# Designing a minibinder against an HI0074 family nucleotidyltransferase subunit

The target was the HI0074 family nucleotidyltransferase substrate-binding subunit from Peptostreptococcaceae.

Target sequence: MHVFEQSWKVMKLYLEDQGILDEAVAPRSTIRCAIKHKLISDGDIWIEMMLDRNRTSHMYDETTALNIVKLVKEKYVFEFEKLKDFLEN

Starting binder: MSARGRRILGRVAELGEGISPEEQLRQLAEDEREAADDPELQDIVEALRAYAELHRDLRRLAEAR

In silico complex, binder last:
Amino acid sequence: MHVFEQSWKVMKLYLEDQGILDEAVAPRSTIRCAIKHKLISDGDIWIEMMLDRNRTSHMYDETTALNIVKLVKEKYVFEFEKLKDFLEN
Amino acid sequence: MSARGRRILGRVAELGEGISPEEQLRQLAEDEREAADDPELQDIVEALRAYAELHRDLRRLAEAR
């Protein structure tokens, strides 16, 4: 999921701009660091998105696609919107 | 699910294939027209469109830094 890729890269850039260096080097460490510094509040949803990225890159069926759409609609969009709002304000 | 619905759901796989968010939005505009009379497909298209718009916006924020 490309929004996840952009999200953790943006988190990394924000943390570096705040002087927090050498902690946000990969997706999982960046999410952990972002939670610690209150950039995001729900690390479990972000970890779930990271794992979903691995499932969608090489494998697809109708049931998996419908579940991802449901998760995007019910959970992921709200987390992305909160991050975007944080970074714009 | 109809053949139309399966084609629209195929957009989920394309989310992982490096298509730009602008191209995704273009494709979803066509899908929205095709889904206009099917509430279940409309929900799917709306979710995918919201995702693509956030992808575009977050990429722009990353590039501005």

Every structure and outcome here was computed, and none was measured in an assay.

## Candidate 1: G18R/R59M

The binder's loop residue Gly18 grazed target His2, while Arg59, in helix 3, packed against Gln6. The predicted effect was neither stronger nor weaker binding, so the starting design remained the incumbent, the best so far. Arg18 found no stable partner and Met59 still met Gln6, suggesting that this contact needed no charge.

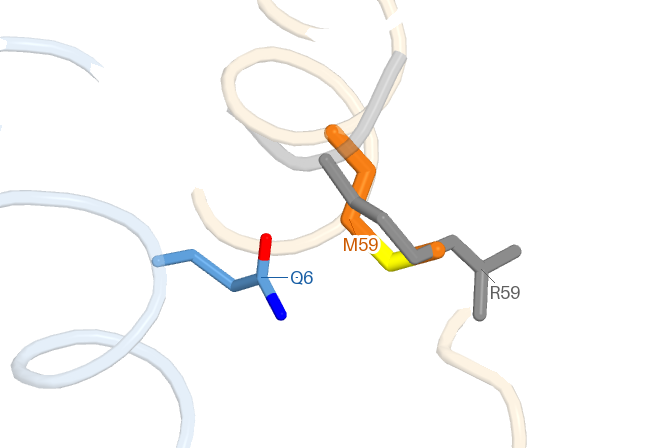
R59M beside target Gln6, with the old side chain gray, the new one orange and target residues blue. Only one of the repeated predictions is pictured each time, with dashes for its possible hydrogen bonds; the text counts only contacts that most of the models share.

## Candidate 2: R59Q/L61I

Arg59 lay against target Gln6, and Leu61 against Lys84 and Glu88. With these replacements, the binder was predicted to bind as before, and the incumbent stayed. Gln59 only brushed Gln6, while the similarly hydrophobic Ile61 kept leucine's partners and added Leu87.

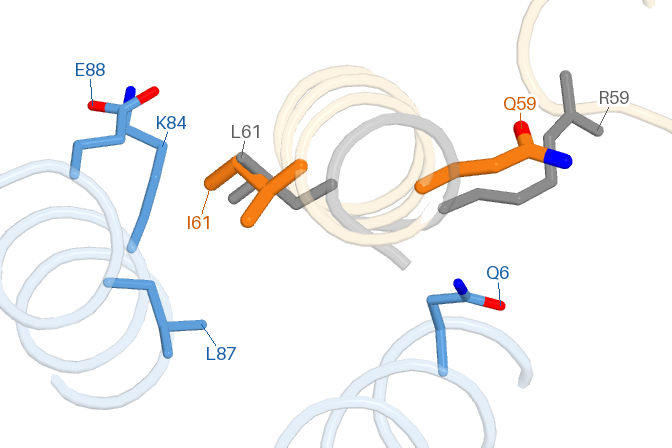
R59Q/L61I with target Gln6, Lys84, Leu87 and Glu88.

## Candidate 3: G16A/Y51L

Gly16, in helix 1, skimmed target His2. Tyr51, in helix 3, hydrogen-bonded to the backbone of His2 and Val3 and packed on Val3 and Phe80. On this prediction, the pair made binding no different, and it was set aside. Ala16 formed a backbone hydrogen bond to His2, and Leu51 packed on Val3, Val72 and Phe80, perhaps offsetting the loss of tyrosine's hydrogen bonds.

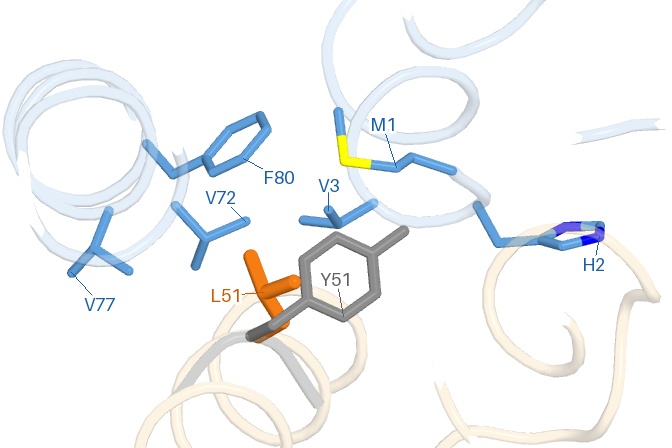
Y51L among target His2, Val3, Val72 and Phe80.

## Candidate 4: L9P/L58Q

Leu9, in helix 1, rested on target Ala65 and Leu66, and Leu58, in helix 3, on Phe80 and Lys84. The predicted effect was much weaker binding, and the candidate was dropped. No reliable pose emerged. Proline disrupts helices and glutamine brings a polar group to a largely hydrophobic patch, so either could have been responsible.

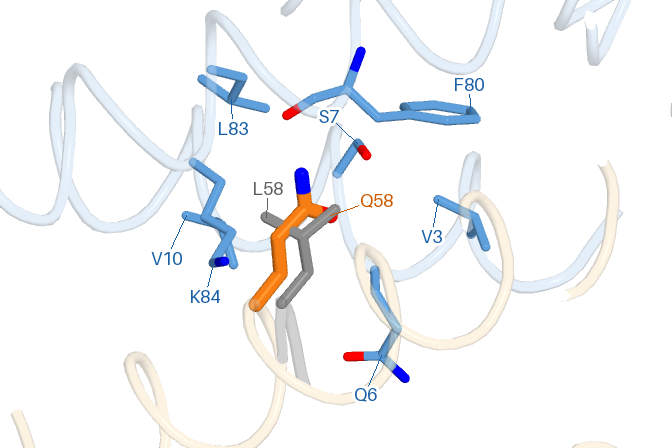
L58Q, laid onto the incumbent's pose, near target Phe80, Leu83 and Lys84.

## Candidate 5: L9F/I19S

Leu9 packed on target Ala65 and Leu66, whereas Ile19, in a loop, had no lasting target contact. This variant was predicted to bind far more loosely and was discarded. The binder could not be placed with confidence. A ring may have fitted leucine's site poorly, although Ser19 could also have unsettled the binder's fold.

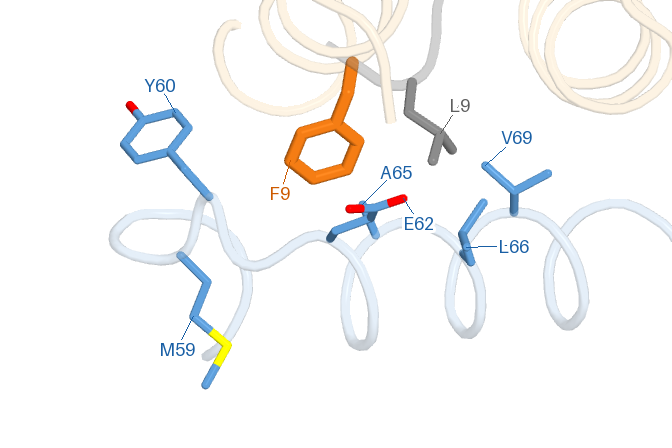
L9F near target Glu62, Ala65 and Leu66.

## Candidate 6: Y51D/H55I

Tyr51 bridged the target's N-terminal residues and Phe80, and His55 lay against His2, Val3 and Gln6. On this prediction, binding became far weaker, so the incumbent stood. The pose was too uncertain to assign contacts. Burying aspartate among nonpolar side chains was plausibly costly, but its effect could not be separated from that of Ile55.

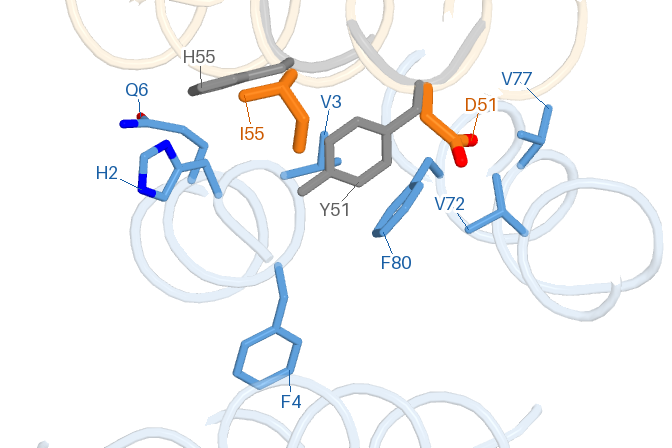
Y51D/H55I, laid onto the incumbent's pose, with target His2, Val3, Gln6 and Phe80.

## Candidate 7: A50K/R65M

Ala50 touched target Val77. The binder's last residue, Arg65, packed on Leu13 and Asp17 and formed a salt bridge with the latter. The predicted effect was stronger binding, and this candidate became the incumbent. Lys50 retained Val77, while Met65 gave up the salt bridge and settled on Leu13 and Tyr14. Hydrophobic packing may have been worth more than an ion pair at the chain's end, though Lys50 could have contributed.

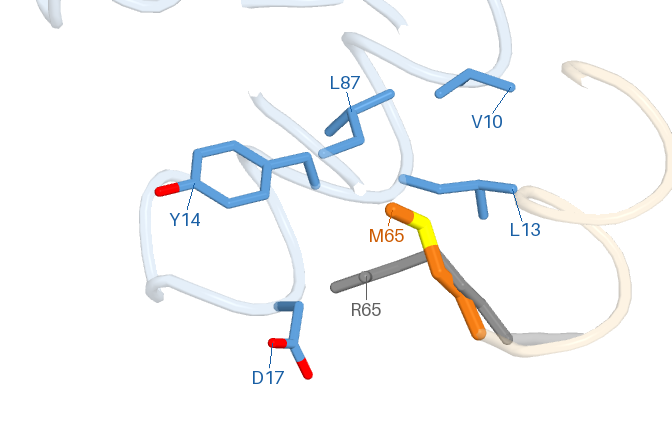
R65M beside target Leu13, Tyr14 and Asp17.

## Candidate 8: L9F/D43S

In the new incumbent, Leu9 contacted target Glu62, Ala65 and Leu66, and Asp43, in helix 3, just reached Lys73. The variant was expected to bind much more loosely and was not kept. Phe9 retained only Leu66, and Ser43 hydrogen-bonded to Lys73. Elsewhere, binder Val12 gained Val69 and Lys50 lost Val77. Both candidates carrying Phe9 had fared badly, which pointed to a poor fit for the ring without isolating it.

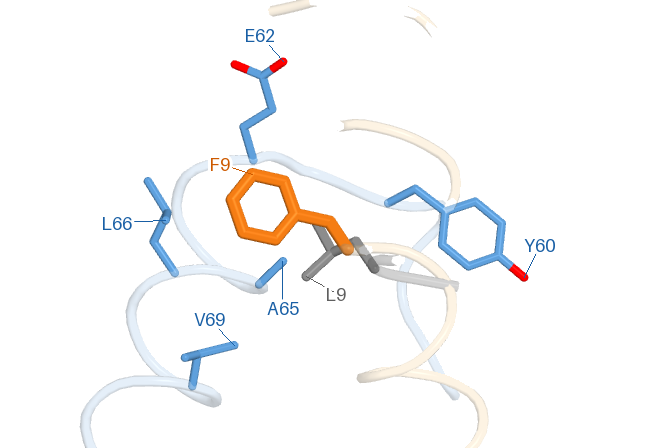
L9F with target Glu62, Ala65, Leu66 and Val69.

## Candidate 9: E14Q/L58F

Glu14, in helix 1, had no steady partner on the target, and Leu58 packed on Leu83 and Lys84. On this prediction, the pair strengthened binding, and it was carried forward. Gln14 stayed clear of the target, but Phe58 added Val3, Ser7 and Phe80 to leucine's contacts. Binder Leu54 also gained Val3 and Arg59 a backbone hydrogen bond to Gln6, while Leu61 lost Glu88. The larger ring probably filled the space between the target's first and last helices better, though Gln14 was never tested alone.

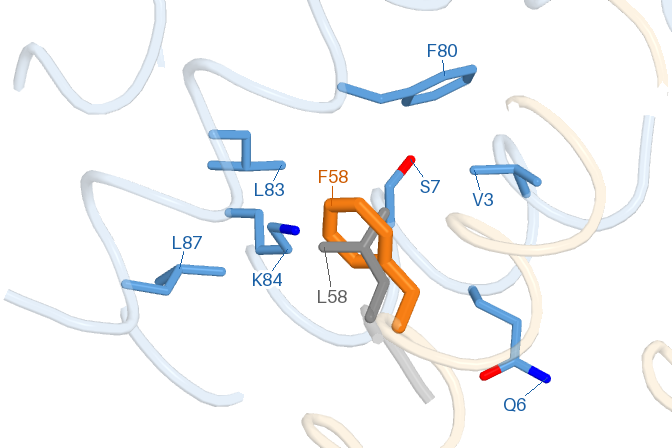
L58F among target Val3, Ser7, Phe80, Leu83 and Lys84.

## Candidate 10: M1L/L15V

The binder's Met1 brushed target Glu62, and Leu15 shared a backbone-to-backbone hydrogen bond with His2. The computed effect was weaker binding, leaving the incumbent in place. Leu1 packed on Glu62 and Val15 on the target's Met1, but the hydrogen bonds from binder positions 15, 17 and 51 to His2 disappeared. Tyr51 gained Tyr76, Val77 and Phe80, while Val12 lost Ala65. Valine, branched close to the backbone, may have disturbed the grip on the target's N-terminus.

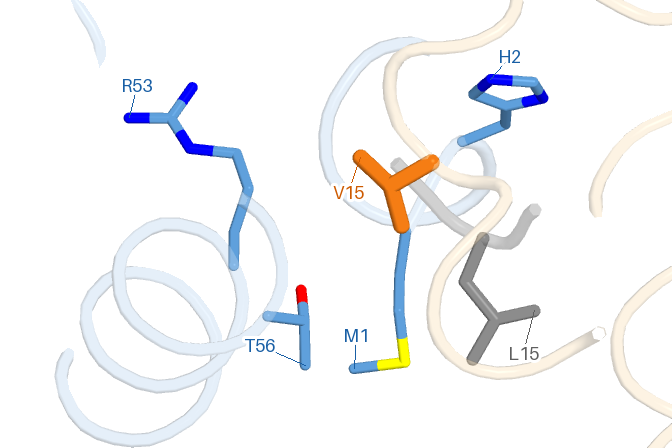
L15V near target Met1 and His2, with the old binder laid onto the new pose.

## Candidate 11: I19V/M65R

Ile19 grazed target His2, and Met65 lay on Leu13 and Tyr14. This variant was predicted to bind more loosely and was passed over. Val19 still grazed His2. Arg65 kept Leu13 and recovered the Asp17 salt bridge but lost Tyr14, and binder Arg59 lost its hydrogen bond to Gln6. Together with candidate 7, this suggested that the terminal position preferred methionine's packing.

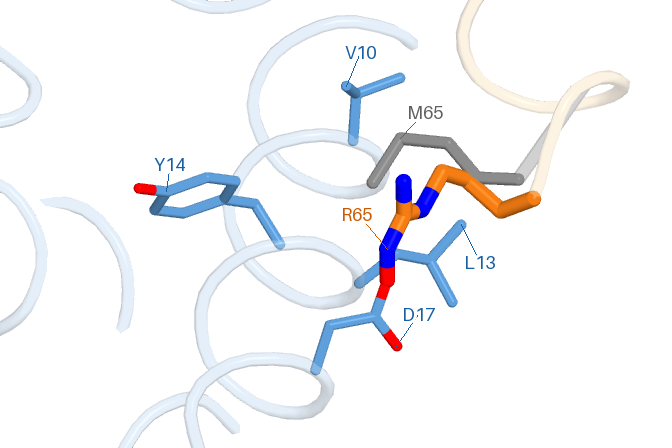
M65R beside target Leu13, Tyr14 and Asp17.

## Candidate 12: G16A/Y51L

Gly16 now lightly touched target Met1, His2 and Thr56. Tyr51 packed on Met1, Val3 and Val72 and hydrogen-bonded to the backbone of His2 and Val3. On this prediction, binding grew stronger, and the candidate became the incumbent. Ala16 made a backbone hydrogen bond to His2, and Leu51 packed on Val3, Val72 and Phe80. Binder His55 and Phe58 gained Gln6 and Leu61 regained Glu88, while Leu54 lost Val3 and Arg59 its bond to Gln6. The same pair had been neutral in candidate 3, so its value apparently depended on intervening replacements, perhaps the nearby Phe58.

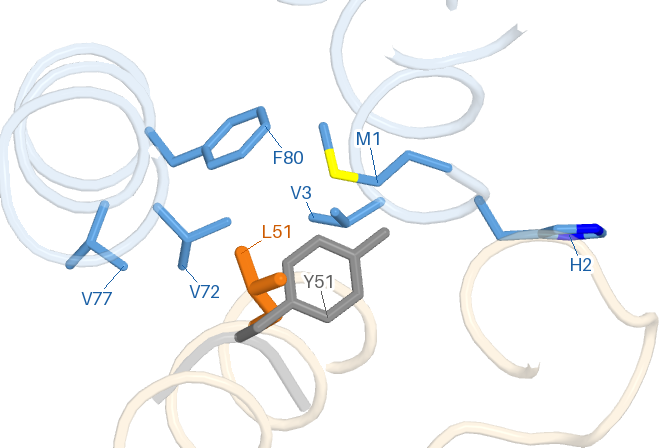
Y51L with target Met1, His2, Val3, Val72 and Phe80.

## Candidate 13: A47G/M65L

Ala47, within helix 3, packed on target Lys73, and Met65 on Leu13 and Tyr14. The expected effect was far weaker binding, and the pair was rejected. Leu65 kept methionine's partners, but Gly47 only skimmed Val69, Val72 and Lys73. Along the binder's helix, Ile44 traded Val69 for Leu66, Glu46 formed a salt bridge with Lys73, Leu51 lost Phe80 and Leu54 lost Glu81. Glycine was the likelier cause, since it removes a packing methyl group and loosens helices.

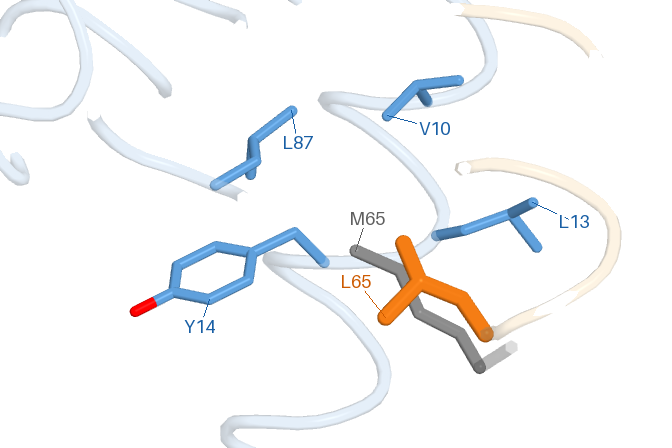
M65L beside target Leu13 and Tyr14.

## Candidate 14: D57E/L61D

Asp57 packed against target Lys84 and formed a salt bridge with it, while Leu61 covered Lys84, Leu87 and Glu88. With both replaced, the binder was expected to bind more loosely, so the incumbent held. Glu57 still touched Lys84 but lost the salt bridge, and Asp61 retained only Glu88. Both carboxylates sat close to Glu88, so repulsion probably compounded the lost packing.

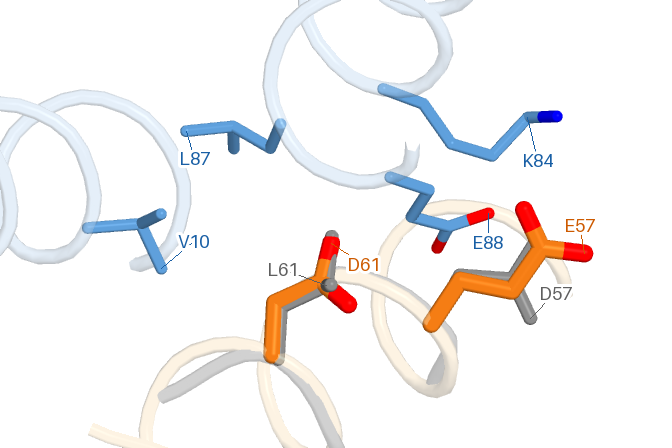
D57E/L61D with target Lys84, Leu87 and Glu88.

## Candidate 15: H55D/A62N

His55 packed on target His2, Val3 and Gln6, and Ala62 made glancing contact with Gln6, Val10 and Leu13. On this prediction, binding weakened, and neither replacement was kept. Asp55 hydrogen-bonded to His2 and kept Val3 but left Gln6, and binder Glu17 lost its backbone hydrogen bond to His2. Asn62 hydrogen-bonded to Gln6 and the backbone of Val10. The new bonds may not have repaid the cost of stripping water from these polar groups.

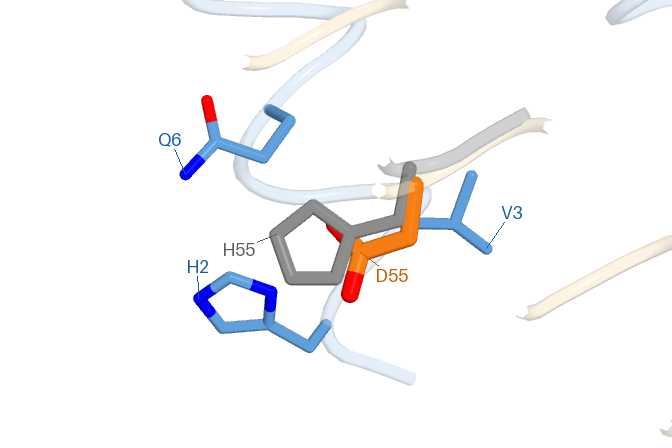
H55D beside target His2, Val3 and Gln6.

## Candidate 16: L54A/H55D

Leu54 packed on target Val77, Phe80 and Glu81, and His55 on His2, Val3 and Gln6. The predicted effect was weaker binding, and the incumbent was retained. The small Ala54 reached only Phe80. Asp55 again bonded to His2 and left Gln6, and Glu17 again lost its bond to His2. Binder Leu51 gained Met1 and Met65 gained Val10, apparently too little to compensate for the lost contacts.

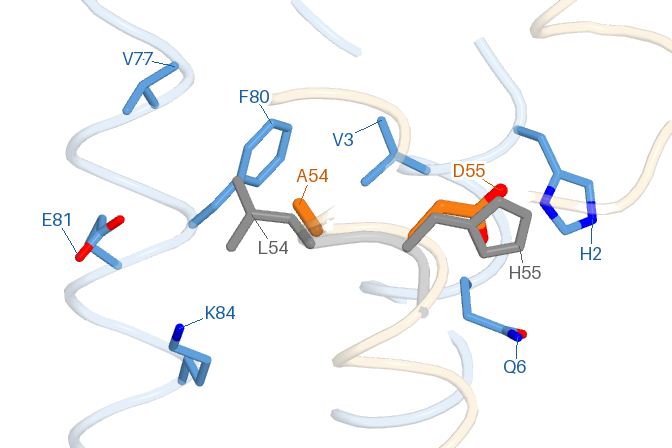
L54A/H55D with target His2, Val3, Gln6, Val77, Phe80 and Glu81.

## The final design and the target's preferences

Candidate 12 was the best overall, carrying E14Q/G16A/A50K/Y51L/L58F/R65M. It was predicted to bind far more strongly than the starting design, with a confidently modelled interface.

Final binder: MSARGRRILGRVAQLAEGISPEEQLRQLAEDEREAADDPELQDIVEALRKLAELHRDFRRLAEAM

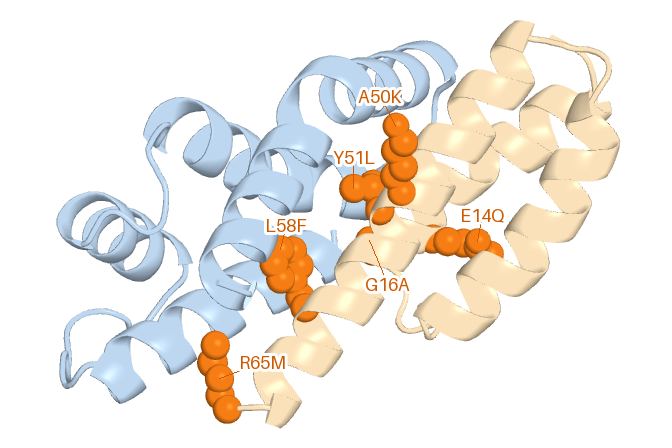
The final complex, with the target pale blue, the binder pale orange and side chains that differ from the start as orange spheres.

The predictions favored a hydrophobic stripe along binder helix 3: Leu51 and Leu54 around target Phe80, an aromatic ring at 58 spanning Val3 to Leu83, and an aliphatic side chain at 61 near Leu87. Beyond it, methionine at 65 suited Leu13 and Tyr14. The best model also had Ala47 against Lys73, His55 against His2, Val3 and Gln6, and salt bridges from Asp43 to Lys73 and Asp57 to Lys84. On the binder's other contact helix, Leu9 and Val12 covered the patch around target Ala65, and the backbone of residues 15 to 17 held His2.

The predictions disfavored designs with proline or phenylalanine at 9, valine at 15, glycine at 47, alanine at 54, glutamine at 58, aspartate at 51 or 55, or added acidity near target Glu88. Since replacements always came in pairs, these single-position preferences remained inferences. Overall, the models favored well-fitted nonpolar packing over extra polar contacts.